Researcher: How does a binder grip a surface where glutamates, which are costly to strip of water, lie among exposed nonpolar side chains? That is the problem at this site on a putative pterin-4-alpha-carbinolamine dehydratase from Gordonia, and the binder is a nanobody.

The target sequence is: MSALPISESEAARSVPGPWQVADGVLVADYTTSNMVKGGEFVARIIDAAEELNHHPDIDLRYSTVHLALLTHSVGALTELDVELAQAISEIATELGLG

The starting nanobody is: QVKLQQSGGGLVQPGGSLRLSCAASESISRFIQSGWYRQAPGNQRELVATILRSGIPAYADSVKGRFTISRDNAKNTVYLQMNNLEPGDTAVYYCNLVEKVGYGEDEDYWGQGTQVTVSS

Backbone model:
Amino acid sequence: MSALPISESEAARSVPGPWQVADGVLVADYTTSNMVKGGEFVARIIDAAEELNHHPDIDLRYSTVHLALLTHSVGALTELDVELAQAISEIATELGLG
Amino acid sequence: QVKLQQSGGGLVQPGGSLRLSCAASESISRFIQSGWYRQAPGNQRELVATILRSGIPAYADSVKGRFTISRDNAKNTVYLQMNNLEPGDTAVYYCNLVEKVGYGEDEDYWGQGTQVTVSS
Repeated sequence: MSALPISESEAARSVPGPWQVADGVLVADYTTSNMVKGGEFVARIIDAAEELNHHPDIDLRYSTVHLALLTHSVGALTELDVELAQAISEIATELGLG
Repeated sequence: QVKLQQSGGGLVQPGGSLRLSCAASESISRFIQSGWYRQAPGNQRELVATILRSGIPAYADSVKGRFTISRDNAKNTVYLQMNNLEPGDTAVYYCNLVEKVGYGEDEDYWGQGTQVTVSS
């Protein structure tokens, strides 16, 4: 599956908080309270990533999940990064995360 | 087996418009991505526009502001509206649909190609 680069400003406008662009990478930090809730969040993220065949970098800590999105084959942000960030934002809302 | 039928190409003067169509034999809502590629003689095929199942589009820099990709789920058809055409847009255009078929796997379906020629 192929993708096209988008500007950092377009990416930023297309995603809700806590997502932001840092050094050309679309990133978000979520507070999950405990590792069990973080694990549930990560499992849902993996399901969304598999459906799109596009995957984030995930850093799961005791009470936080840090996410980073970039389309490595393009070397830039693409519409796939935005799609996945939007899907993850919906998952966070369903799980009551901020 | 999904079959894609393209139409809408042809000869047009610079500054003109064309609308390409790609009709699928099955529901296009099952595909995770739809796209248009083009290939001019002597060049590699290049991605021109995509639209994800969610409706998020993206465009190559060379066509931004002039081309618009869209879908009509009721007609199982993907469109490429091409405005303000330039001689550099002359190519064979191919539609592409992508289906997820397994973990980390997808399958591409291609239309037969449609010639677009822009000349004065």

Modeller: None of these binders has been made or assayed, so every structure and binding effect is a computed prediction. Numbering runs sequentially along each chain, not by an antibody scheme, and residues are the binder's unless I assign them to the target. Each variant is built on, and compared with, the incumbent, meaning the best design so far.

Researcher: Is p.Ile32Ser + p.Lys100Arg + p.Gly102Lys + p.Glu105Ile predicted to be a gain-of-affinity combination?

Modeller: No, predicted affinity falls sharply. In the starting design, Ile32 in CDR1 rests against target Met1. In CDR3, Lys100 forms a salt bridge with target Glu50, while Gly102 grazes target Asn53 and the Glu105 backbone hydrogen-bonds to it. The variant has no reliable docked arrangement, so I cannot single out a cause.

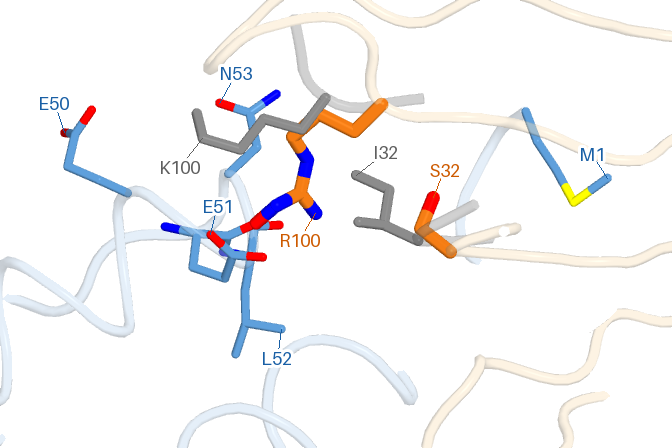
The substitutions p.Lys100Arg + p.Ile32Ser, with old side chains in gray, new ones in orange, and target residues including Met1, Glu50 and Asn53 in blue. These views use one predicted model apiece and draw its polar contacts as dashes; only those that persist from model to model count as bonds in the text.

Researcher: Relative to the incumbent, would p.Ser54Ile + p.Tyr59Asn + p.Gly102Pro + p.Gly104Ile be expected to raise or lower binding?

Modeller: Lower it greatly, by the prediction. Ser54 in CDR2 originally hydrogen-bonds to target Glu83, and the Gly104 backbone to target Glu50, while Tyr59 and Gly102 only brush the target. Removing a hydroxyl and restricting the CDR3 backbone could both hurt, but the variant's placement is too uncertain to tell.

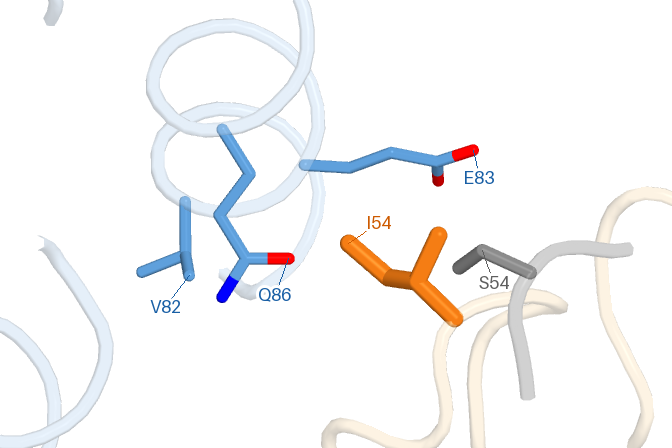
The p.Ser54Ile substitution beside target Val82, Glu83 and Gln86.

Researcher: Assume p.Leu52Phe + p.Ile56Asn + p.Pro57Phe + p.Val98Ile is introduced. Is binding predicted to drop?

Modeller: Yes, it is predicted to drop steeply, with no convincing complex. In the incumbent, Leu52 and Ile56 of CDR2 lie along the target helix bearing Glu79 and Glu83, Pro57 skims its edge, and Val98 of CDR3 meets target Met1. Extra bulk or a polar amide may spoil that fit, though the effects cannot be separated.

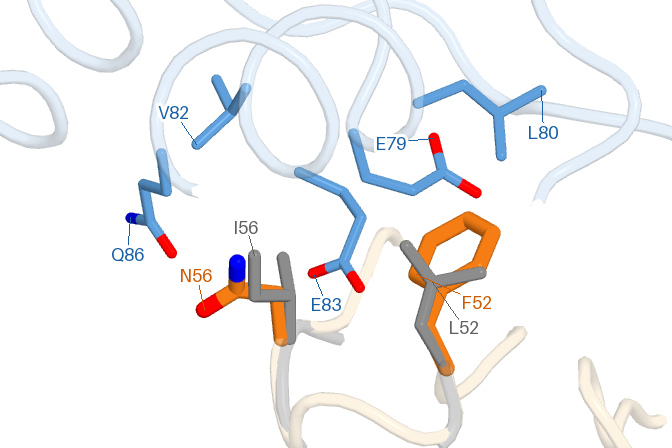
The substitutions p.Leu52Phe + p.Ile56Asn, overlaid on the earlier design's pose near target Glu79, Leu80 and Glu83.

Researcher: Would one anticipate the p.Tyr103Val variant to bind less well than the incumbent?

Modeller: No, comparable binding is anticipated, and the starting design stays. Tyr103 in CDR3 leans on target Glu50, which valine hardly reaches. Hydrogen bonds from Lys100 and the Glu105 backbone to target Asn53 also disappear, suggesting that neither they nor the aromatic ring is essential.

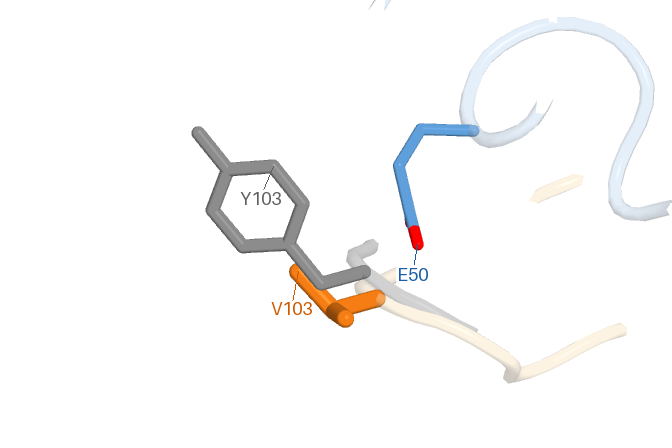
The p.Tyr103Val substitution beside target Glu50.

Researcher: Is p.Ala58Met a gain-of-affinity substitution in the model?

Modeller: No, it reduces computed affinity severely, leaving no dependable binding mode. Ala58 in CDR2 sits against target Leu4 and Glu79. Its methyl group probably occupies a space too shallow for methionine.

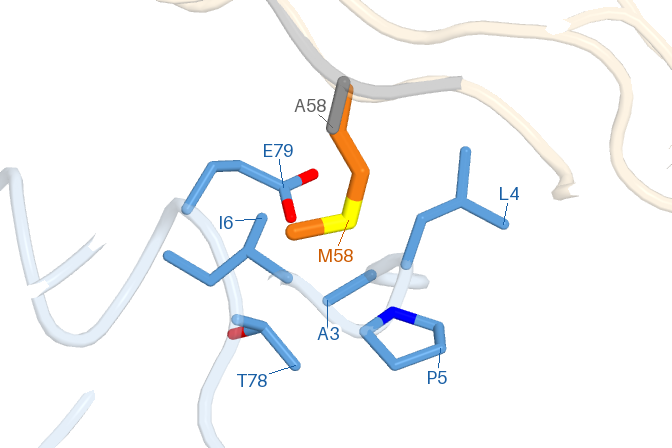
The p.Ala58Met substitution, overlaid on the earlier design's pose near target Leu4, Ile6 and Glu79.

Researcher: Would p.Arg53Lys be expected to raise or lower binding?

Modeller: Lower it, the prediction says. Arg53 in CDR2 makes a salt bridge with target Glu51, whereas lysine holds no lasting contact. The charge is the same, so arginine's longer reach and broad guanidinium group appear to matter.

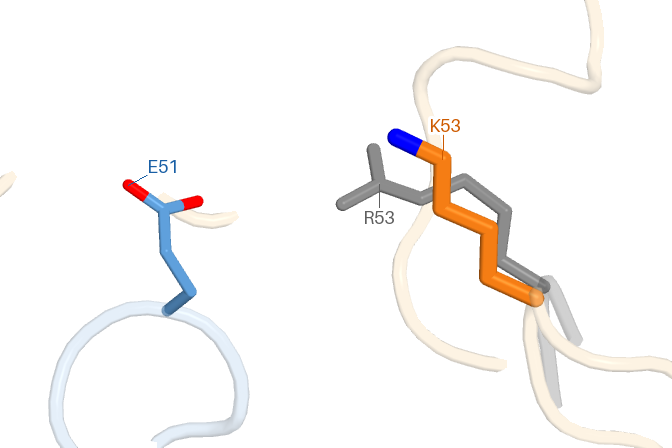
The p.Arg53Lys substitution beside target Glu51.

Researcher: Suppose p.Tyr59Ala + p.Tyr103Val is introduced. Is binding predicted to drop?

Modeller: No, it's predicted to rise, and this variant becomes the incumbent. Position 59 in CDR2 only grazes target Leu4 with either side chain. Val103 again barely reaches target Glu50 and the same hydrogen bonds to target Asn53 go, but Ser54 now nestles against target Glu83. Since p.Tyr103Val alone is neutral, the gain seems to need Ala59, by itself or together with the valine, perhaps because CDR2 settles differently.

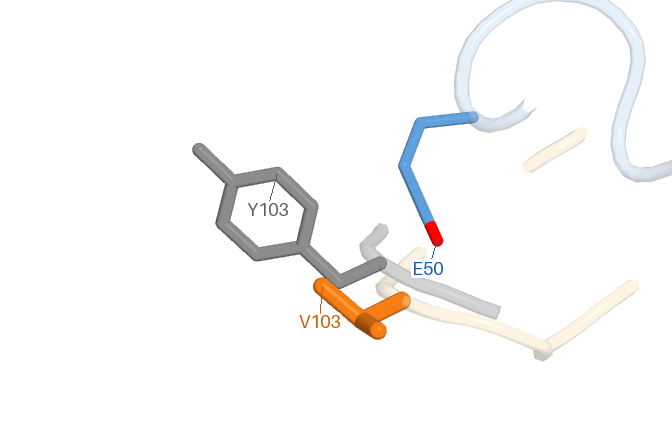
The p.Tyr103Val substitution of this pair, with target Glu50.

Researcher: Would one anticipate weaker binding from p.Pro57Thr?

Modeller: No, one would anticipate better binding, and Thr57 is carried forward. Both residues make only glancing contact with target Glu79, so the contacts do not explain the gain. Release from proline's backbone constraint might help neighbouring CDR2 residues fit.

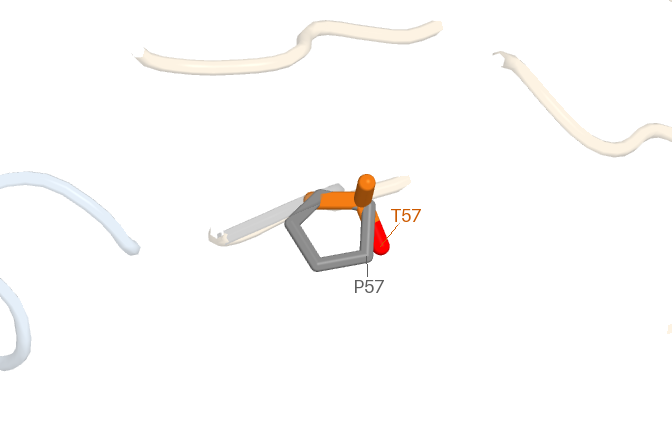
The p.Pro57Thr substitution, with no target residue near enough to be drawn.

Researcher: Is p.Thr50Ile + p.Arg53Leu + p.Ile56Tyr + p.Val103Ile predicted to gain affinity?

Modeller: No, modelled affinity is far lower, and no trustworthy pose emerges. The variant removes the Thr50 hydroxyl that bonds to target Glu79 and the Arg53 charge that pairs with target Glu51. It also puts a large ring where Ile56 fits against target Glu79, Val82 and Glu83. Any of these CDR2 changes could contribute, while Val103 has little contact to lose.

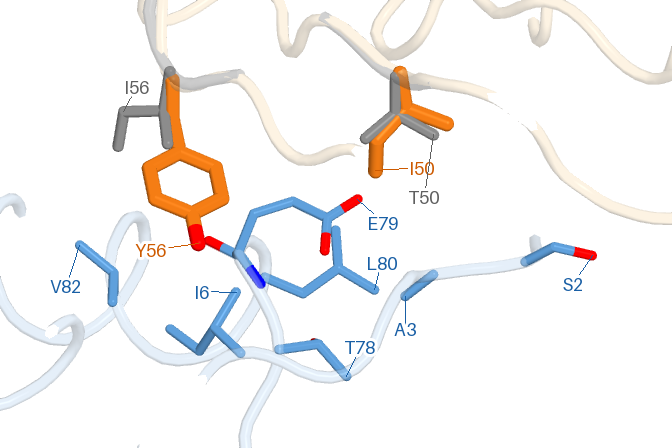
The substitutions p.Ile56Tyr + p.Thr50Ile, overlaid on the earlier design's pose near target Glu79, Leu80 and Val82.

Researcher: Relative to the incumbent, should p.Gln33Met + p.Glu107Ala raise or lower predicted binding?

Modeller: Neither; predicted binding is about unchanged, and the pair is not kept. Gln33 in CDR1 touches target Met1 and hydrogen-bonds to the backbone of target Ser2. Methionine gives up that bond and lies against target Met1 and Leu80, while framework Tyr37 loses its hydrogen bond to target Ser2. Position 107 in CDR3 has no persistent target contact either way.

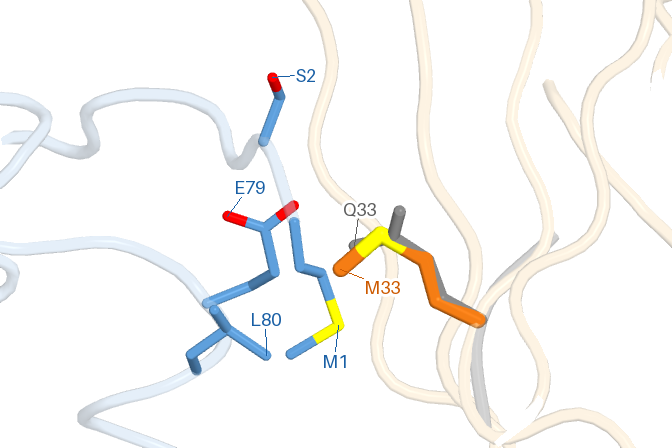
The p.Gln33Met substitution of this pair, among target Met1, Ser2, Glu79 and Leu80.

Researcher: Assume p.Gln33Met is introduced alone. Is binding predicted to drop?

Modeller: No, it's predicted to rise, so Met33 joins the incumbent. The exchange is the same: Gln33 and Tyr37 hydrogen bonds to target Ser2 give way to a flexible nonpolar side chain spanning target Met1 and Leu80. Covering that hydrophobic patch plausibly outweighs the lost bonds. The comparison suggests that p.Glu107Ala cancels the benefit, for reasons the contacts do not show.

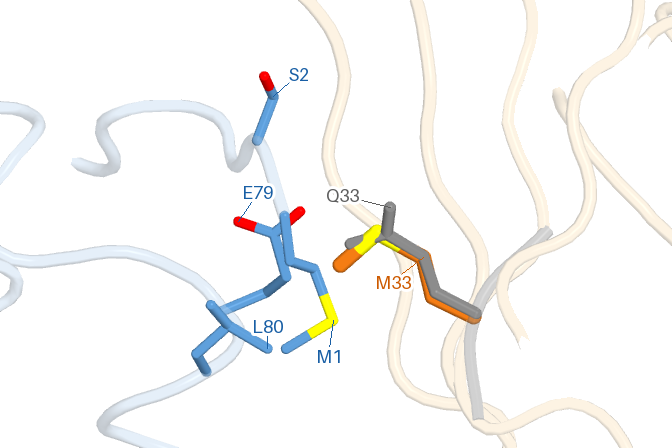
The p.Gln33Met substitution alone, among target Met1, Ser2, Glu79 and Leu80.

Researcher: Would one anticipate the p.Val98Leu variant to bind less well than the incumbent?

Modeller: Yes, much weaker binding is anticipated. Leucine still meets target Met1, and Tyr37 and Asn96 now do too, but Ile32 loses its hold there. The Lys100 salt bridge to target Glu50 and the Ser54 backbone bond to target Glu83 also vanish. The longer side chain seems to shift the interface, so new local contacts come at a price elsewhere.

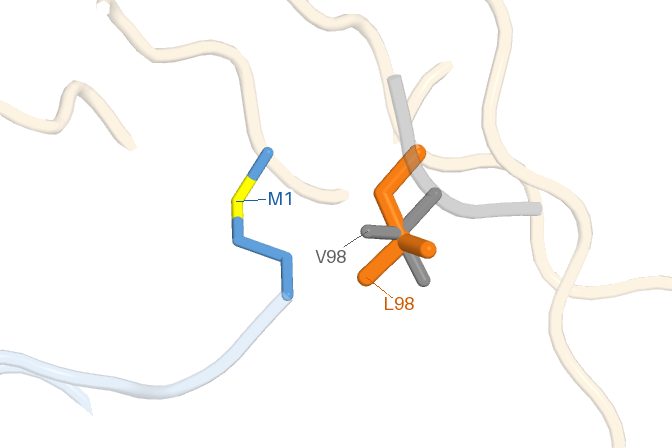
The p.Val98Leu substitution beside target Met1.

Researcher: Is p.Met33Lys predicted to be a gain-of-affinity substitution?

Modeller: No, it reduces predicted affinity. Lysine recovers the hydrogen bond to the backbone of target Ser2 but abandons the packing with target Met1 and Leu80. Ser54 loses its packing and backbone bond with target Glu83, and framework Lys64 its salt bridge with target Glu10. Acidic though the site is, this spot apparently prefers nonpolar contact.

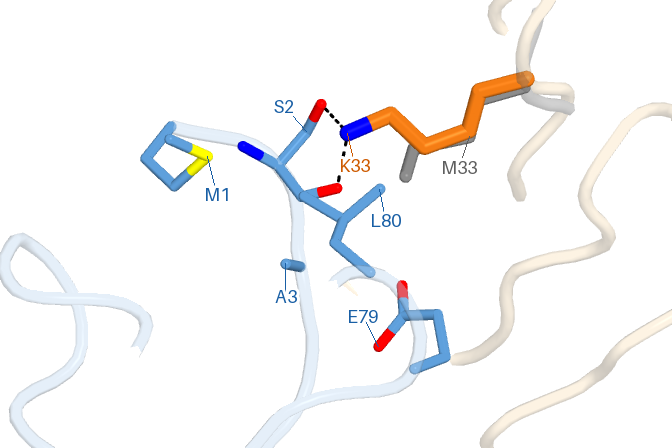
The p.Met33Lys substitution near target Met1, Ser2 and Leu80.

Researcher: Would p.Asp106Leu be expected to raise or lower binding?

Modeller: Neither; binding is expected to stay level, and Asp106 remains. This CDR3 aspartate hydrogen-bonds to target Asn53, whereas leucine rests against target Met1 and Asn53. Meanwhile Lys100 stops packing against target Glu51, and the Gly104 backbone loses its bond to target Glu50. The gains and losses may simply balance.

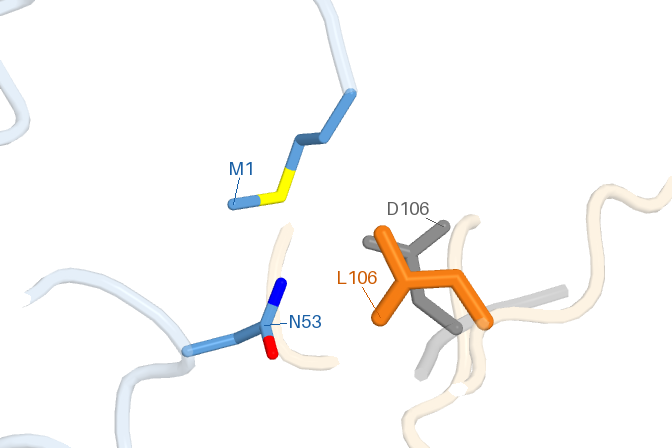
The p.Asp106Leu substitution beside target Met1 and Asn53.

Researcher: Suppose p.Lys100Glu is introduced. Is binding predicted to drop?

Modeller: Yes, it is predicted to drop heavily, and the nanobody can no longer be placed with confidence. Lys100 lies across target Glu50 and Glu51, forming both a salt bridge to the former and a hydrogen bond to its backbone. A carboxylate here presumably turns attraction into repulsion.

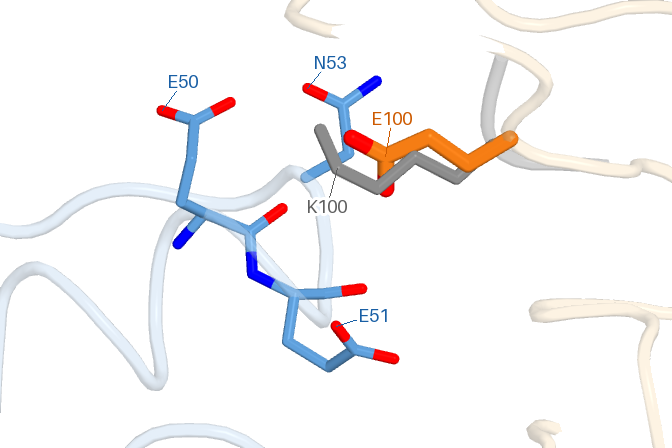
The p.Lys100Glu substitution, overlaid on the earlier design's pose near target Glu50, Glu51 and Asn53.

Researcher: Would one anticipate weaker binding from p.Ser34Leu + p.Ser54Gly + p.Ile56Val + p.Glu105Gly?

Modeller: No, one would anticipate better binding, and all four enter the incumbent. Gly54 sheds serine's side-chain contacts with target Glu83 but keeps the backbone hydrogen bond. Val56 retains isoleucine's packing with target Val82 and Glu83, and adds contact with target Glu79 and a backbone bond to target Glu83. Smaller residues may let CDR2 sit closer to the helix. Before and after, position 34 in CDR1 has no stable target contact and position 105 only skims target Asn53, yet either could act indirectly, so no single substitution earns the credit.

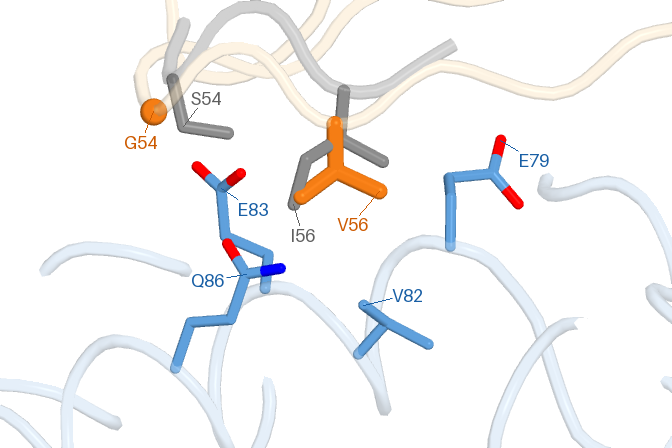
The substitutions p.Ile56Val + p.Ser54Gly beside target Glu79, Val82, Glu83 and Gln86.

Researcher: Is p.Ile32Leu + p.Val56Leu + p.Ala59Tyr + p.Val98Leu a gain-of-affinity combination in the model?

Modeller: No, computed affinity is much lower, with no credible docking. Leucine replaces the beta-branched Ile32 and Val98 at target Met1, and Val56 at the target helix, while tyrosine returns where Ala59 brushes target Leu4. Hydrophobicity alone seems insufficient without the matching shape, although blame cannot be divided among these substitutions.

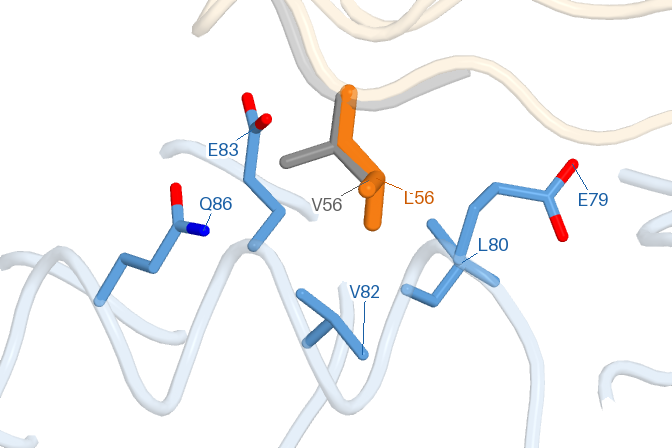
The p.Val56Leu substitution, overlaid on the earlier design's pose near target Glu79, Val82 and Glu83.

Researcher: Relative to the incumbent, would p.Val98Phe be expected to raise or lower binding?

Modeller: Lower it, according to the prediction. Like valine, phenylalanine contacts target Met1. Lys100 gains a hydrogen bond to target Asn53 but stops packing against target Glu50, and Asp106 loses its own bond to target Asn53. The ring probably displaces its CDR3 neighbours.

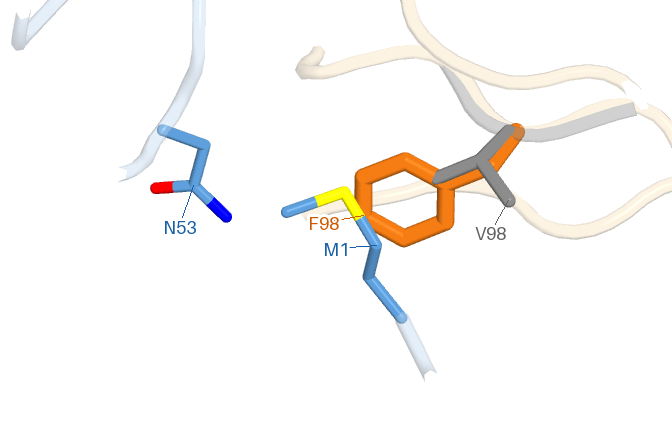
The p.Val98Phe substitution beside target Met1 and Asn53.

Researcher: Assume p.Val98Leu is introduced into the present incumbent. Is binding predicted to drop?

Modeller: Yes, it is predicted to drop, though by less than in the earlier background, and Val98 stays. Contact with target Met1 survives, but Met33 parts from target Leu80 and Lys100 again loses its salt bridge with target Glu50. Both leucine and phenylalanine at position 98 disturb Lys100, which suggests that valine fills the available room.

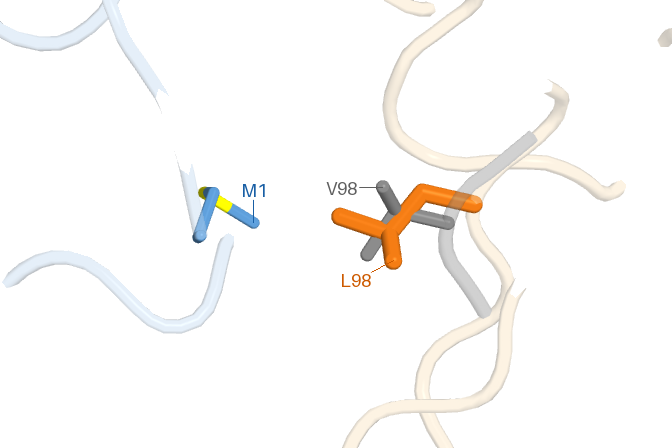
The p.Val98Leu substitution in this background, with target Met1.

Researcher: Which design comes out best overall?

Modeller: The one carrying p.Gln33Met + p.Ser34Leu + p.Ser54Gly + p.Ile56Val + p.Pro57Thr + p.Tyr59Ala + p.Tyr103Val + p.Glu105Gly. It is predicted to bind far better than the starting nanobody, and its interface is modelled with confidence.

Its sequence is: QVKLQQSGGGLVQPGGSLRLSCAASESISRFIMLGWYRQAPGNQRELVATILRGGVTAAADSVKGRFTISRDNAKNTVYLQMNNLEPGDTAVYYCNLVEKVGVGGDEDYWGQGTQVTVSS

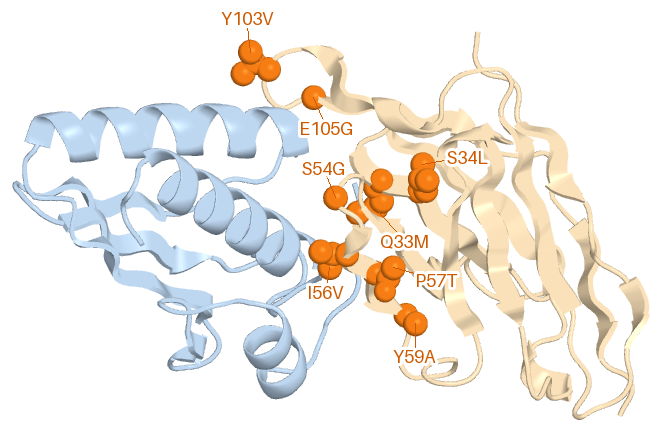
The whole final complex, with the target in pale blue, the binder in pale orange, and side chains that differ from the start as orange spheres.

Researcher: What does this target want from a binder?

Modeller: The predictions favor closely fitted nonpolar packing flanked by positive charge. Ile32, Met33 and Val98 gather around target Met1, with methionine preferred to glutamine or lysine at 33, and framework Leu47 covers target Ser2 through Leu4. Arg53 and Lys100 pair with target Glu51 and Glu50 respectively, and Lys64 with target Glu10.

Along the target helix from Glu79 to Glu83, the favored CDR2 offers a hydroxyl at Thr50, aliphatic packing from Leu52 and Val56, a small Ala58, and backbone hydrogen bonds from Gly54 and Val56. Threonine is preferred to proline at 57, while positions 103 and 106 tolerate the single substitutions tried.

The predictions argue against extra bulk at 58 or 98, lysine at 33 or 53, and negative charge at 100.